Researcher: The target is a bacterial MmcQ/YjbR family DNA-binding protein: MSFSGATEEVQWEDHLLFKVGGKIFVISALDNTAENMMSMKCDPEIFDELVESEGIVPAPYLAKAKWIAVKKNCRLKPAELKALIKTSYNLVFQKLPKRVKTEIQFPS

The starting nanobody, numbered sequentially, is: QVQLVESGGGLVQVGGSLRLSCVVSGSDFDYLDMGWYRQAPGKRREMVADIFDEGITMYAGSVKGRFTISRDNAKKTSYLQMNNVKPEDTGVYYCRLDGLRSYWGQGTQVTVSS

The two are predicted to dock like this:
């Protein structure tokens, strides 16, 4: 799987961070016992509805920025999870400086 | 051109305090996430603290409660406040910026002595 310009890096001892332009768009726990499996940025228009779903909560420390945390007991199908990840990527990408977006889209 | 200049390292007694600074030039500073890493002789470079997004901080377990990372966007500077230092805090401390690529400073030595 890849999104244009996406990279991954293990940080914070036990988390895999997915970044575009150096900004995090997915935080994934490497510890199988972690209650929150993944966190990502969410479309603000669906945030309130989505966090009412079983296994989806506002992400700790990031809720005001409309990040959600997906728990192991969520009912998301793989395609739905992939769509949420894609949305997070797009939201983060669109906020990057224009110079950075251009370099990602047209690497020299 | 992005340049990082660390300062504030030196000799500090066990239990003492030290403040490291990293001044950044030639970048879109406000957009970049920042971190501090350290490397003791013969060991891998390890994360100490990160400050990212809208000021969210993460710390290595070994420094949590003793060290504080902060940033001052007006001065384009990141700070690492080191309190209650221990011998295992000895090492070279590196400032990191994370953008299209990672940028590292040249490092500043911290030596904790009894």
């Amino acid at each position: 799987m890849s999104f244009s310009g996406a990279t991954e890096e293990v940080q914070w001892e036990d988390h895999l961070l997915f970044k575009v332009g150096g900004k995090i768009f997915v935080i994934s726990a490497l510890d199988n016992t972690a209650e929150n499996m993944m966190s990502m940025k969410c479309d603000p228009e669906i945030f309130d509805e989505l966090v009412e779903s079983e296994g989806i909560v506002p992400a700790p420390y990031l809720a005001k920025a409309k990040w959600i945390a997906v728990k192991k007991n969520c009912r998301l199908k793989p395609a739905e999870l992939k769509a949420l990840i894609k949305t997070s990527y797009n939201l983060v990408f669109q906020k990057l400086p224009k110079r950075v977006k251009t370099e990602i889209q047209f690497p020299s | 051109q992005v340049q990082l200049v660390e300062s504030g390292g030196g000799l500090v007694q066990v239990g003492g305090s030290l403040r490291l600074s990293c001044v950044v030039s030639g970048s879109d500073f406000d957009y970049l996430d920042m971190g501090w890493y350290r490397q003791a002789p013969g060991k891998r470079r390890e994360m100490v603290a990160d400050i990212f997004d809208e000021g969210i901080t993460m710390y290595a377990g070994s420094v949590k409660g003793r060290f504080t990372i902060s940033r001052d966007n007006a001065k384009k500077t990141s700070y690492l406040q080191m309190n209650n230092v221990k011998p295992e805090d000895t090492g070279v401390y590196y400032c990191r910026l994370d953008g299209l690529r990672s940028y590292w400073g040249q490092g500043t030595q911290v030596t904790v002595s009894s």

All structures and binding outcomes here are computed predictions, not laboratory measurements.

Are Phe52→Leu and Met58→Ile, in the binder's CDR2, likely to harm binding?

Modeller: No, they are likely beneficial, and this mutant becomes the incumbent. Phe52 lies against the target's Trp12 and Ile24, whereas Leu52 only grazes Ile24 and Leu62. Ile58 keeps methionine's contact with Trp12. The contacts don't explain the gain, and neither substitution can be credited alone.

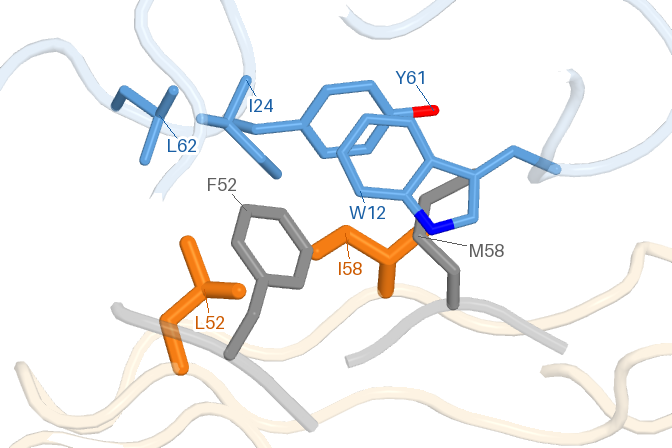
Phe52→Leu and Met58→Ile near the target's Trp12, Ile24 and Leu62, with old side chains gray, new ones orange and target residues blue. Each close-up shows one of several predicted models, with close polar atoms joined by dashes; the text follows the consensus of the predictions, so the two can differ.

Researcher: Do Asp98→Arg and Leu100→Phe in CDR3 improve recognition?

Modeller: No, predicted recognition is far worse. Asp98 forms a salt bridge with the target's Lys19, and Leu100 rests on the target's helical Val100, Glu103 and Ile104. The mutant can't be placed reliably, but arginine could plausibly repel Lys19.

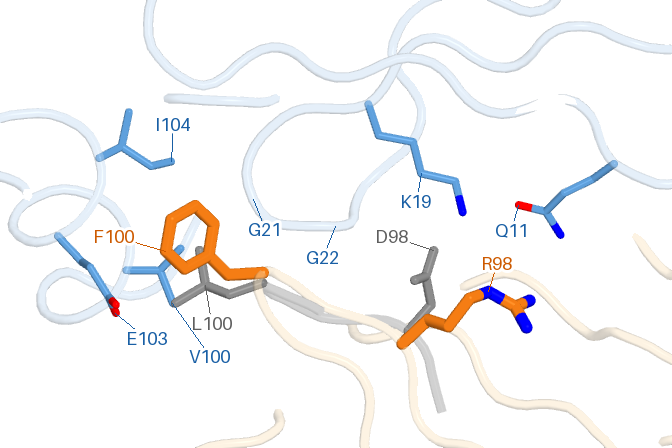
Asp98→Arg and Leu100→Phe near the target's Lys19, Val100, Glu103 and Ile104.

Researcher: Asp98→Ile alone: good idea or bad?

Modeller: Bad idea; predicted affinity drops, and the pose is uncertain. Isoleucine removes a negative charge near the target's Glu9 but cannot pair with Lys19. I infer that the salt bridge outweighs that repulsion.

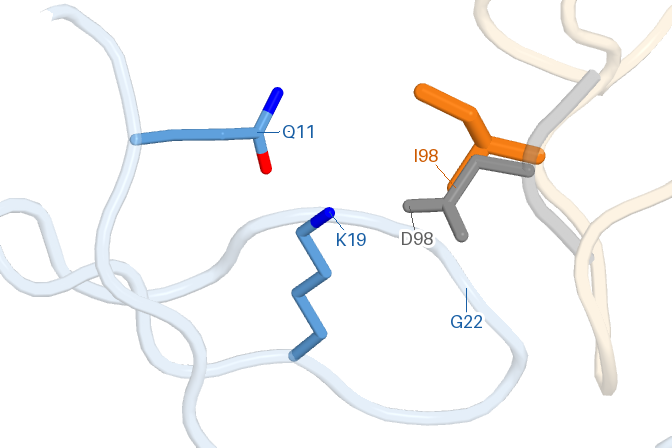
Asp98→Ile beside the target's Gln11, Lys19 and Gly22.

Researcher: Is the interaction likely to be reinforced by Asp50→Gly in CDR2 and Ser102→Arg in CDR3?

Modeller: No, it is likely undermined. Asp50 hydrogen-bonds to the target's Gln11 and Trp12, while Ser102 just brushes Glu9. Glycine has no side chain to make those bonds, which may explain the loss, though the substitutions come together and no dependable pose emerges.

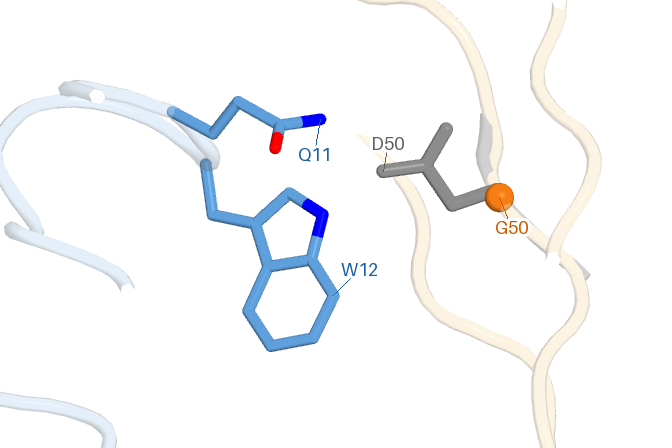
Asp50→Gly beside the target's Gln11 and Trp12.

Researcher: Does Met34→Val in CDR1 loosen the binder's hold?

Modeller: No, the modelled hold is essentially unaffected, so the incumbent stays. Neither side chain makes lasting contact with the target.

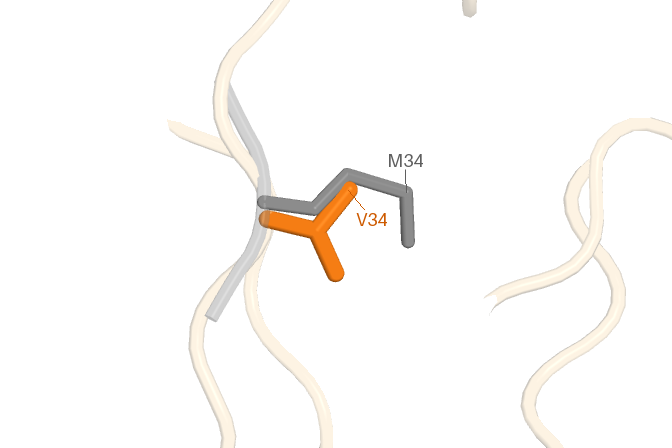
Met34→Val, with no target residue close enough to draw.

Researcher: Does Tyr31→Val in CDR1 help or hurt?

Modeller: Neither, by prediction, so it isn't kept. Tyr31 hydrogen-bonds to the target's Gly21 backbone, bonds to Lys23 through its own backbone, and lies against Lys23, Leu96, Pro97 and Val100. Valine retains only the Pro97 contact. The binder's Asp98 also no longer sits close to the target's Glu9, which might compensate, but the tyrosine seems less essential than it looks.

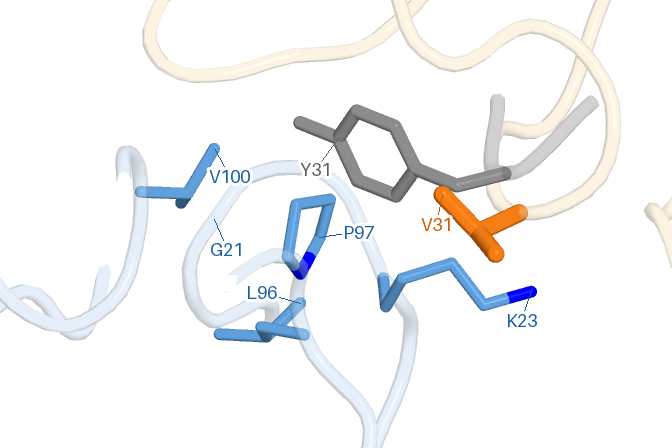
Tyr31→Val among the target's Gly21, Lys23, Leu96, Pro97 and Val100.

Researcher: Are Asp28→Asn and Asp33→Gly in CDR1, with Asp98→Thr, likely to be harmful?

Modeller: Yes, likely very harmful, with no trustworthy pose. These aspartates form salt bridges with the target's Arg99, Lys23 and Lys19, respectively. Neutral replacements presumably sacrifice the charge match with this basic surface, though their shares can't be separated.

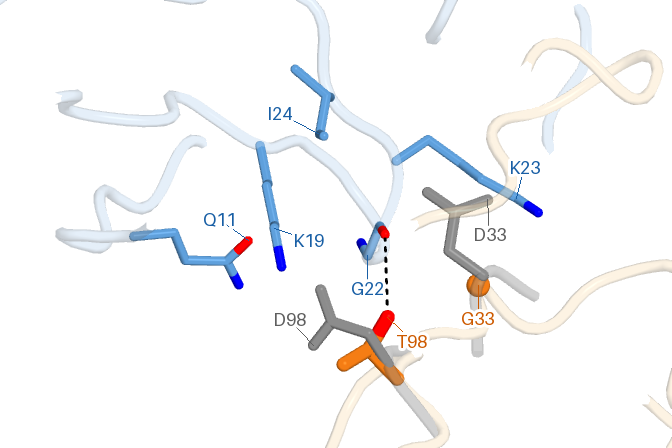
Asp33→Gly and Asp98→Thr near the target's Lys19, Gly22 and Lys23.

Researcher: Do Asp53→Glu in CDR2 and Gly99→Leu in CDR3 improve recognition?

Modeller: No, predicted recognition is about the same, and neither is retained. Glu53 preserves the salt bridge to the target's Lys23. Leu99 preserves glycine's backbone hydrogen bond to the target's Gly22 but adds no contact, while the binder's Tyr31 loses touch with the target's Val100.

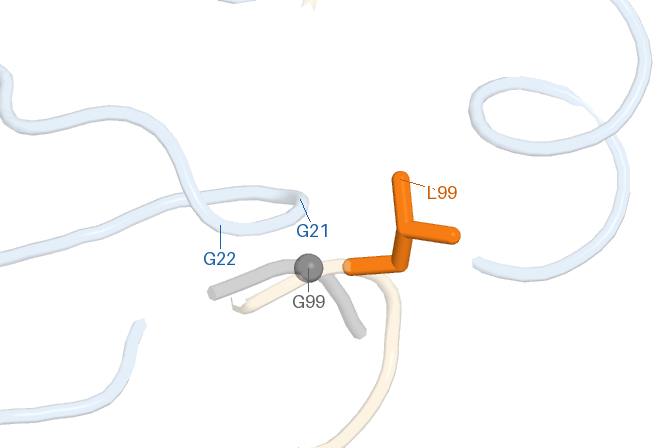
Gly99→Leu beside the target's Gly21 and Gly22.

Researcher: Leu100→Phe with Ser102→Gln: good idea or bad?

Modeller: Bad idea; computed binding drops. Gln102 turns serine's faint contact with the target's Glu9 into a hydrogen bond. However, Phe100 touches only Glu103, giving up leucine's contacts with the target's Val100 and Ile104. A rigid ring may fit this helix less well, although that substitution isn't isolated.

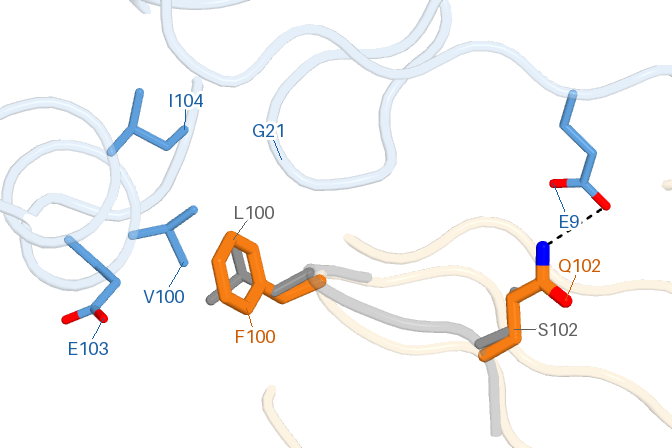
Leu100→Phe and Ser102→Gln near the target's Glu9, Val100, Glu103 and Ile104.

Researcher: Are Ile56→Leu in CDR2, with Arg96→Asn and Asp98→Trp in CDR3, likely to reinforce the interaction?

Modeller: No, they likely undermine it severely. Ile56 nestles against the target's Tyr61 and Leu62, while Arg96 and Asp98 pair with Glu9 and Lys19. The mutant's placement is unresolved, but losing those complementary charges seems a likelier cause than the conservative change at 56.

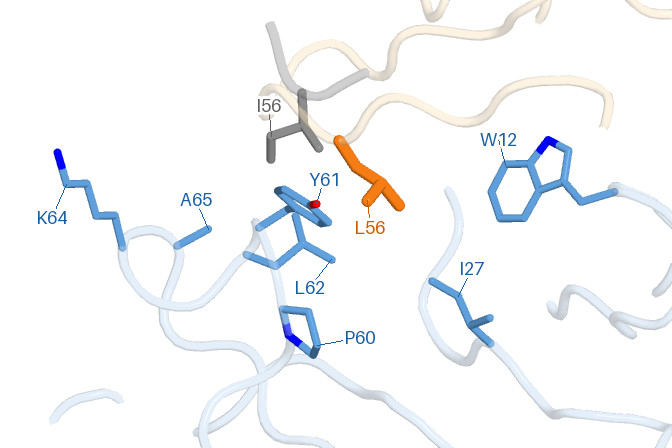
Ile56→Leu near the target's Trp12, Tyr61 and Leu62.

Researcher: Does Gly99→Ala weaken the hold?

Modeller: No, the predicted hold barely changes, and the incumbent stands. The backbone bond to the target's Gly22 survives, as with leucine, and the binder's Asp98 is no longer near the target's Glu9. That bond evidently doesn't require glycine.

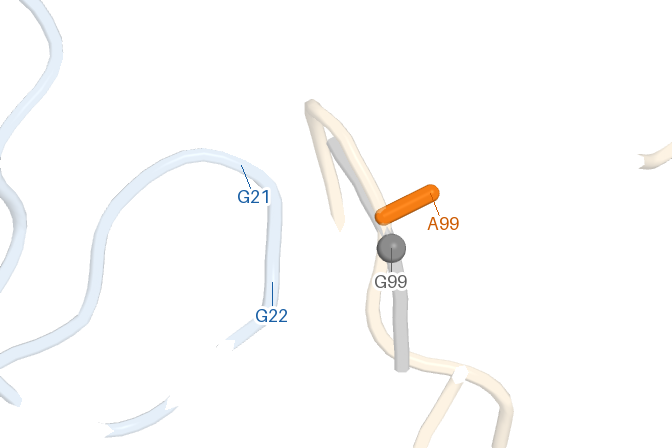
Gly99→Ala beside the target's Gly21 and Gly22.

Researcher: Do Leu52→Phe and Glu54→Asp in CDR2, with Arg101→Tyr in CDR3, help or hurt?

Modeller: They are predicted to hurt. Phe52 makes fuller contact than leucine, covering the target's Trp12, Ile24 and Leu62. But Glu54's salt bridge to Lys23 disappears, and the shorter aspartate merely skims Ala65. Position 101 has no stable contact either way. Lost reach is one possible cause, and the extra packing doesn't rescue this mutant.

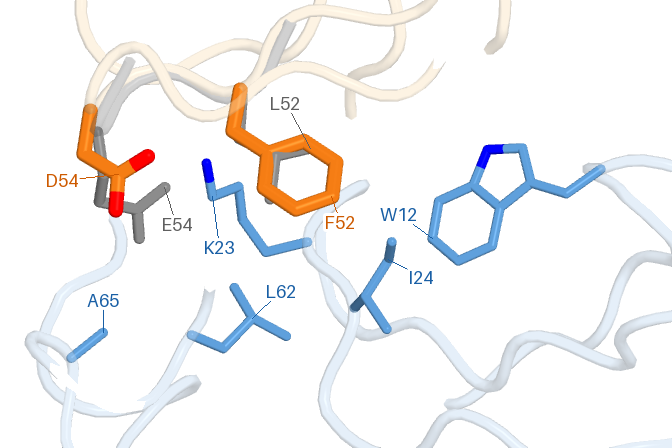
Leu52→Phe and Glu54→Asp near the target's Trp12, Lys23, Ile24, Leu62 and Ala65.

Researcher: Is Gly99→Glu likely to be harmful?

Modeller: No, it is likely beneficial, and becomes the incumbent. Glu99 keeps the backbone bond to the target's Gly22, adds a salt bridge to the target's Arg99 and leans on its Val100. The binder's Asp28 and Tyr31 give up those same partners, respectively. Since alanine, and leucine in its double mutant, bring no gain, the charge probably matters more than bulk.

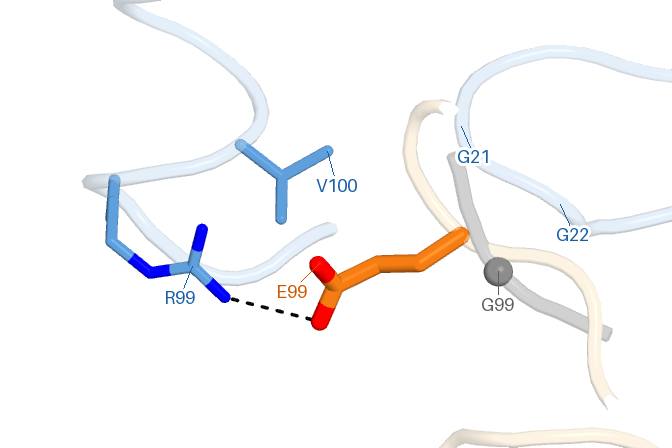
Gly99→Glu near the target's Gly22, Arg99 and Val100.

Researcher: Does Met34→Val improve recognition on this background?

Modeller: No, predicted recognition is again unaffected, and methionine stays. Neither residue engages the target consistently.

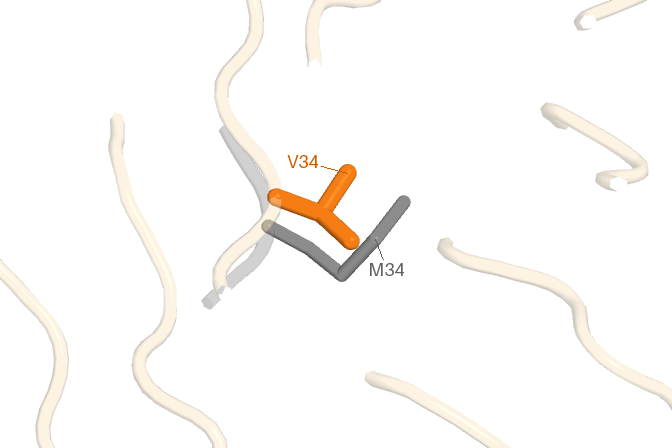
Met34→Val in the Glu99 background, with no target residue near enough to show.

Researcher: Asp50→Ser, Ile58→Tyr and Asp98→Tyr: good idea or bad?

Modeller: Bad idea; predicted affinity falls sharply. Ser50 keeps the hydrogen bond to the target's Trp12 but loses Gln11, and Tyr58 still lies against Trp12. Tyr98 bonds to Gln11 and retains contact with Gly22, but forfeits the Lys19 salt bridge. That loss is shared by every replacement of Asp98, making it a reasonable suspect.

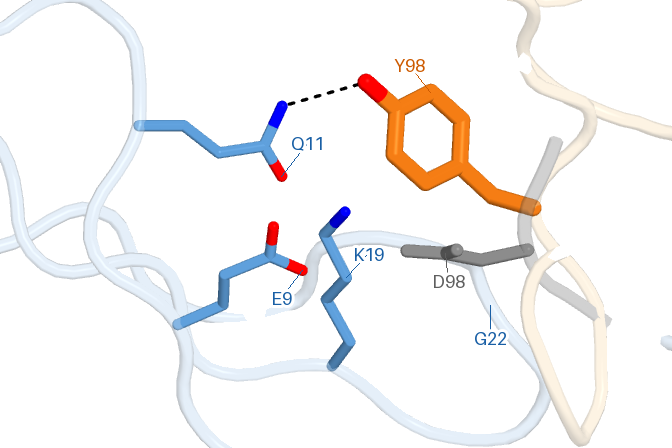
Asp98→Tyr among the target's Glu9, Gln11, Lys19 and Gly22.

Researcher: Are Leu32→Arg and Met34→Val in CDR1, with Asp53→Ala, likely to reinforce the interaction?

Modeller: Yes, it is likely reinforced, and all three carry forward. Arg32 hydrogen-bonds to the target's Gly21 backbone, where leucine has no regular contact. Ala53 gives up its salt bridge to the target's Lys23, but the binder's Glu54 pairs with that lysine here, and Asp33 keeps its bridge despite losing some packing. Val34 remains out of contact and is neutral alone, so the gain probably comes from position 32, 53 or both.

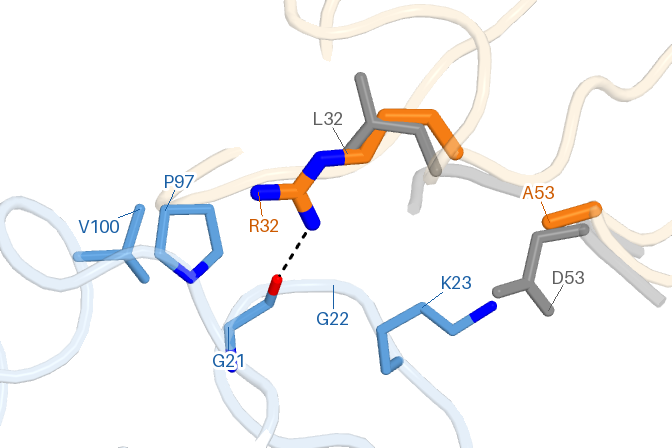
Leu32→Arg and Asp53→Ala near the target's Gly21, Gly22 and Lys23.

Researcher: Which design is best overall?

Modeller: That last mutant, combining Leu32→Arg, Met34→Val, Phe52→Leu, Asp53→Ala, Met58→Ile and Gly99→Glu. It is predicted to bind far better than the start, with a confidently modelled interface.

Its sequence is: QVQLVESGGGLVQVGGSLRLSCVVSGSDFDYRDVGWYRQAPGKRREMVADILAEGITIYAGSVKGRFTISRDNAKKTSYLQMNNVKPEDTGVYYCRLDELRSYWGQGTQVTVSS

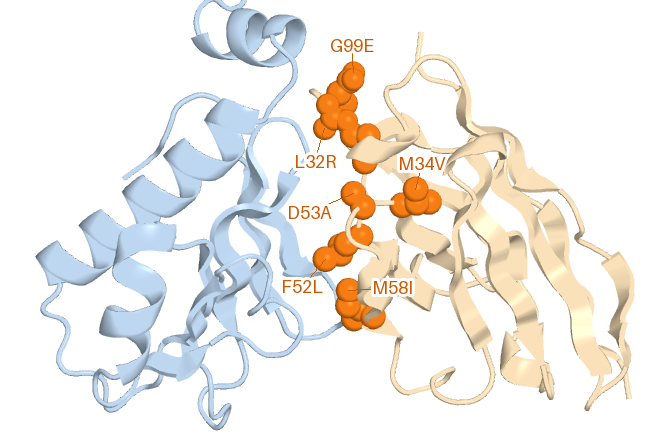
The final complex, with the target pale blue, the binder pale orange and side chains that differ from the start as orange spheres.

Researcher: What does this target want from a binder?

Modeller: The predictions favor acids that reach its basic residues: Asp98 for the target's Lys19, Glu99 for its Arg99, and Asp33 and Glu54 for its Lys23. Single substitutions support Asp98 and Glu99 most directly. The binder's Arg96 supplies the opposite charge for the target's Glu9, while Asp50 hydrogen-bonds to Trp12 and Arg32 to the Gly21 backbone.

Around these, they favor aliphatic side chains: Ile58 against the target's Trp12, Ile56 against Tyr61 and Leu62, Leu52 nearby, and Leu100 against the target's Val100 and Ile104. The binder's position 34 tolerates valine, as does 31 despite tyrosine's broad contacts.

Above all, they argue against replacing Asp98 with a neutral or positive residue. More tentatively, since these changes come in combinations, avoid removing the acids at binder positions 33 and 50, shortening Glu54, or putting aromatic rings at 52, 58 and 100.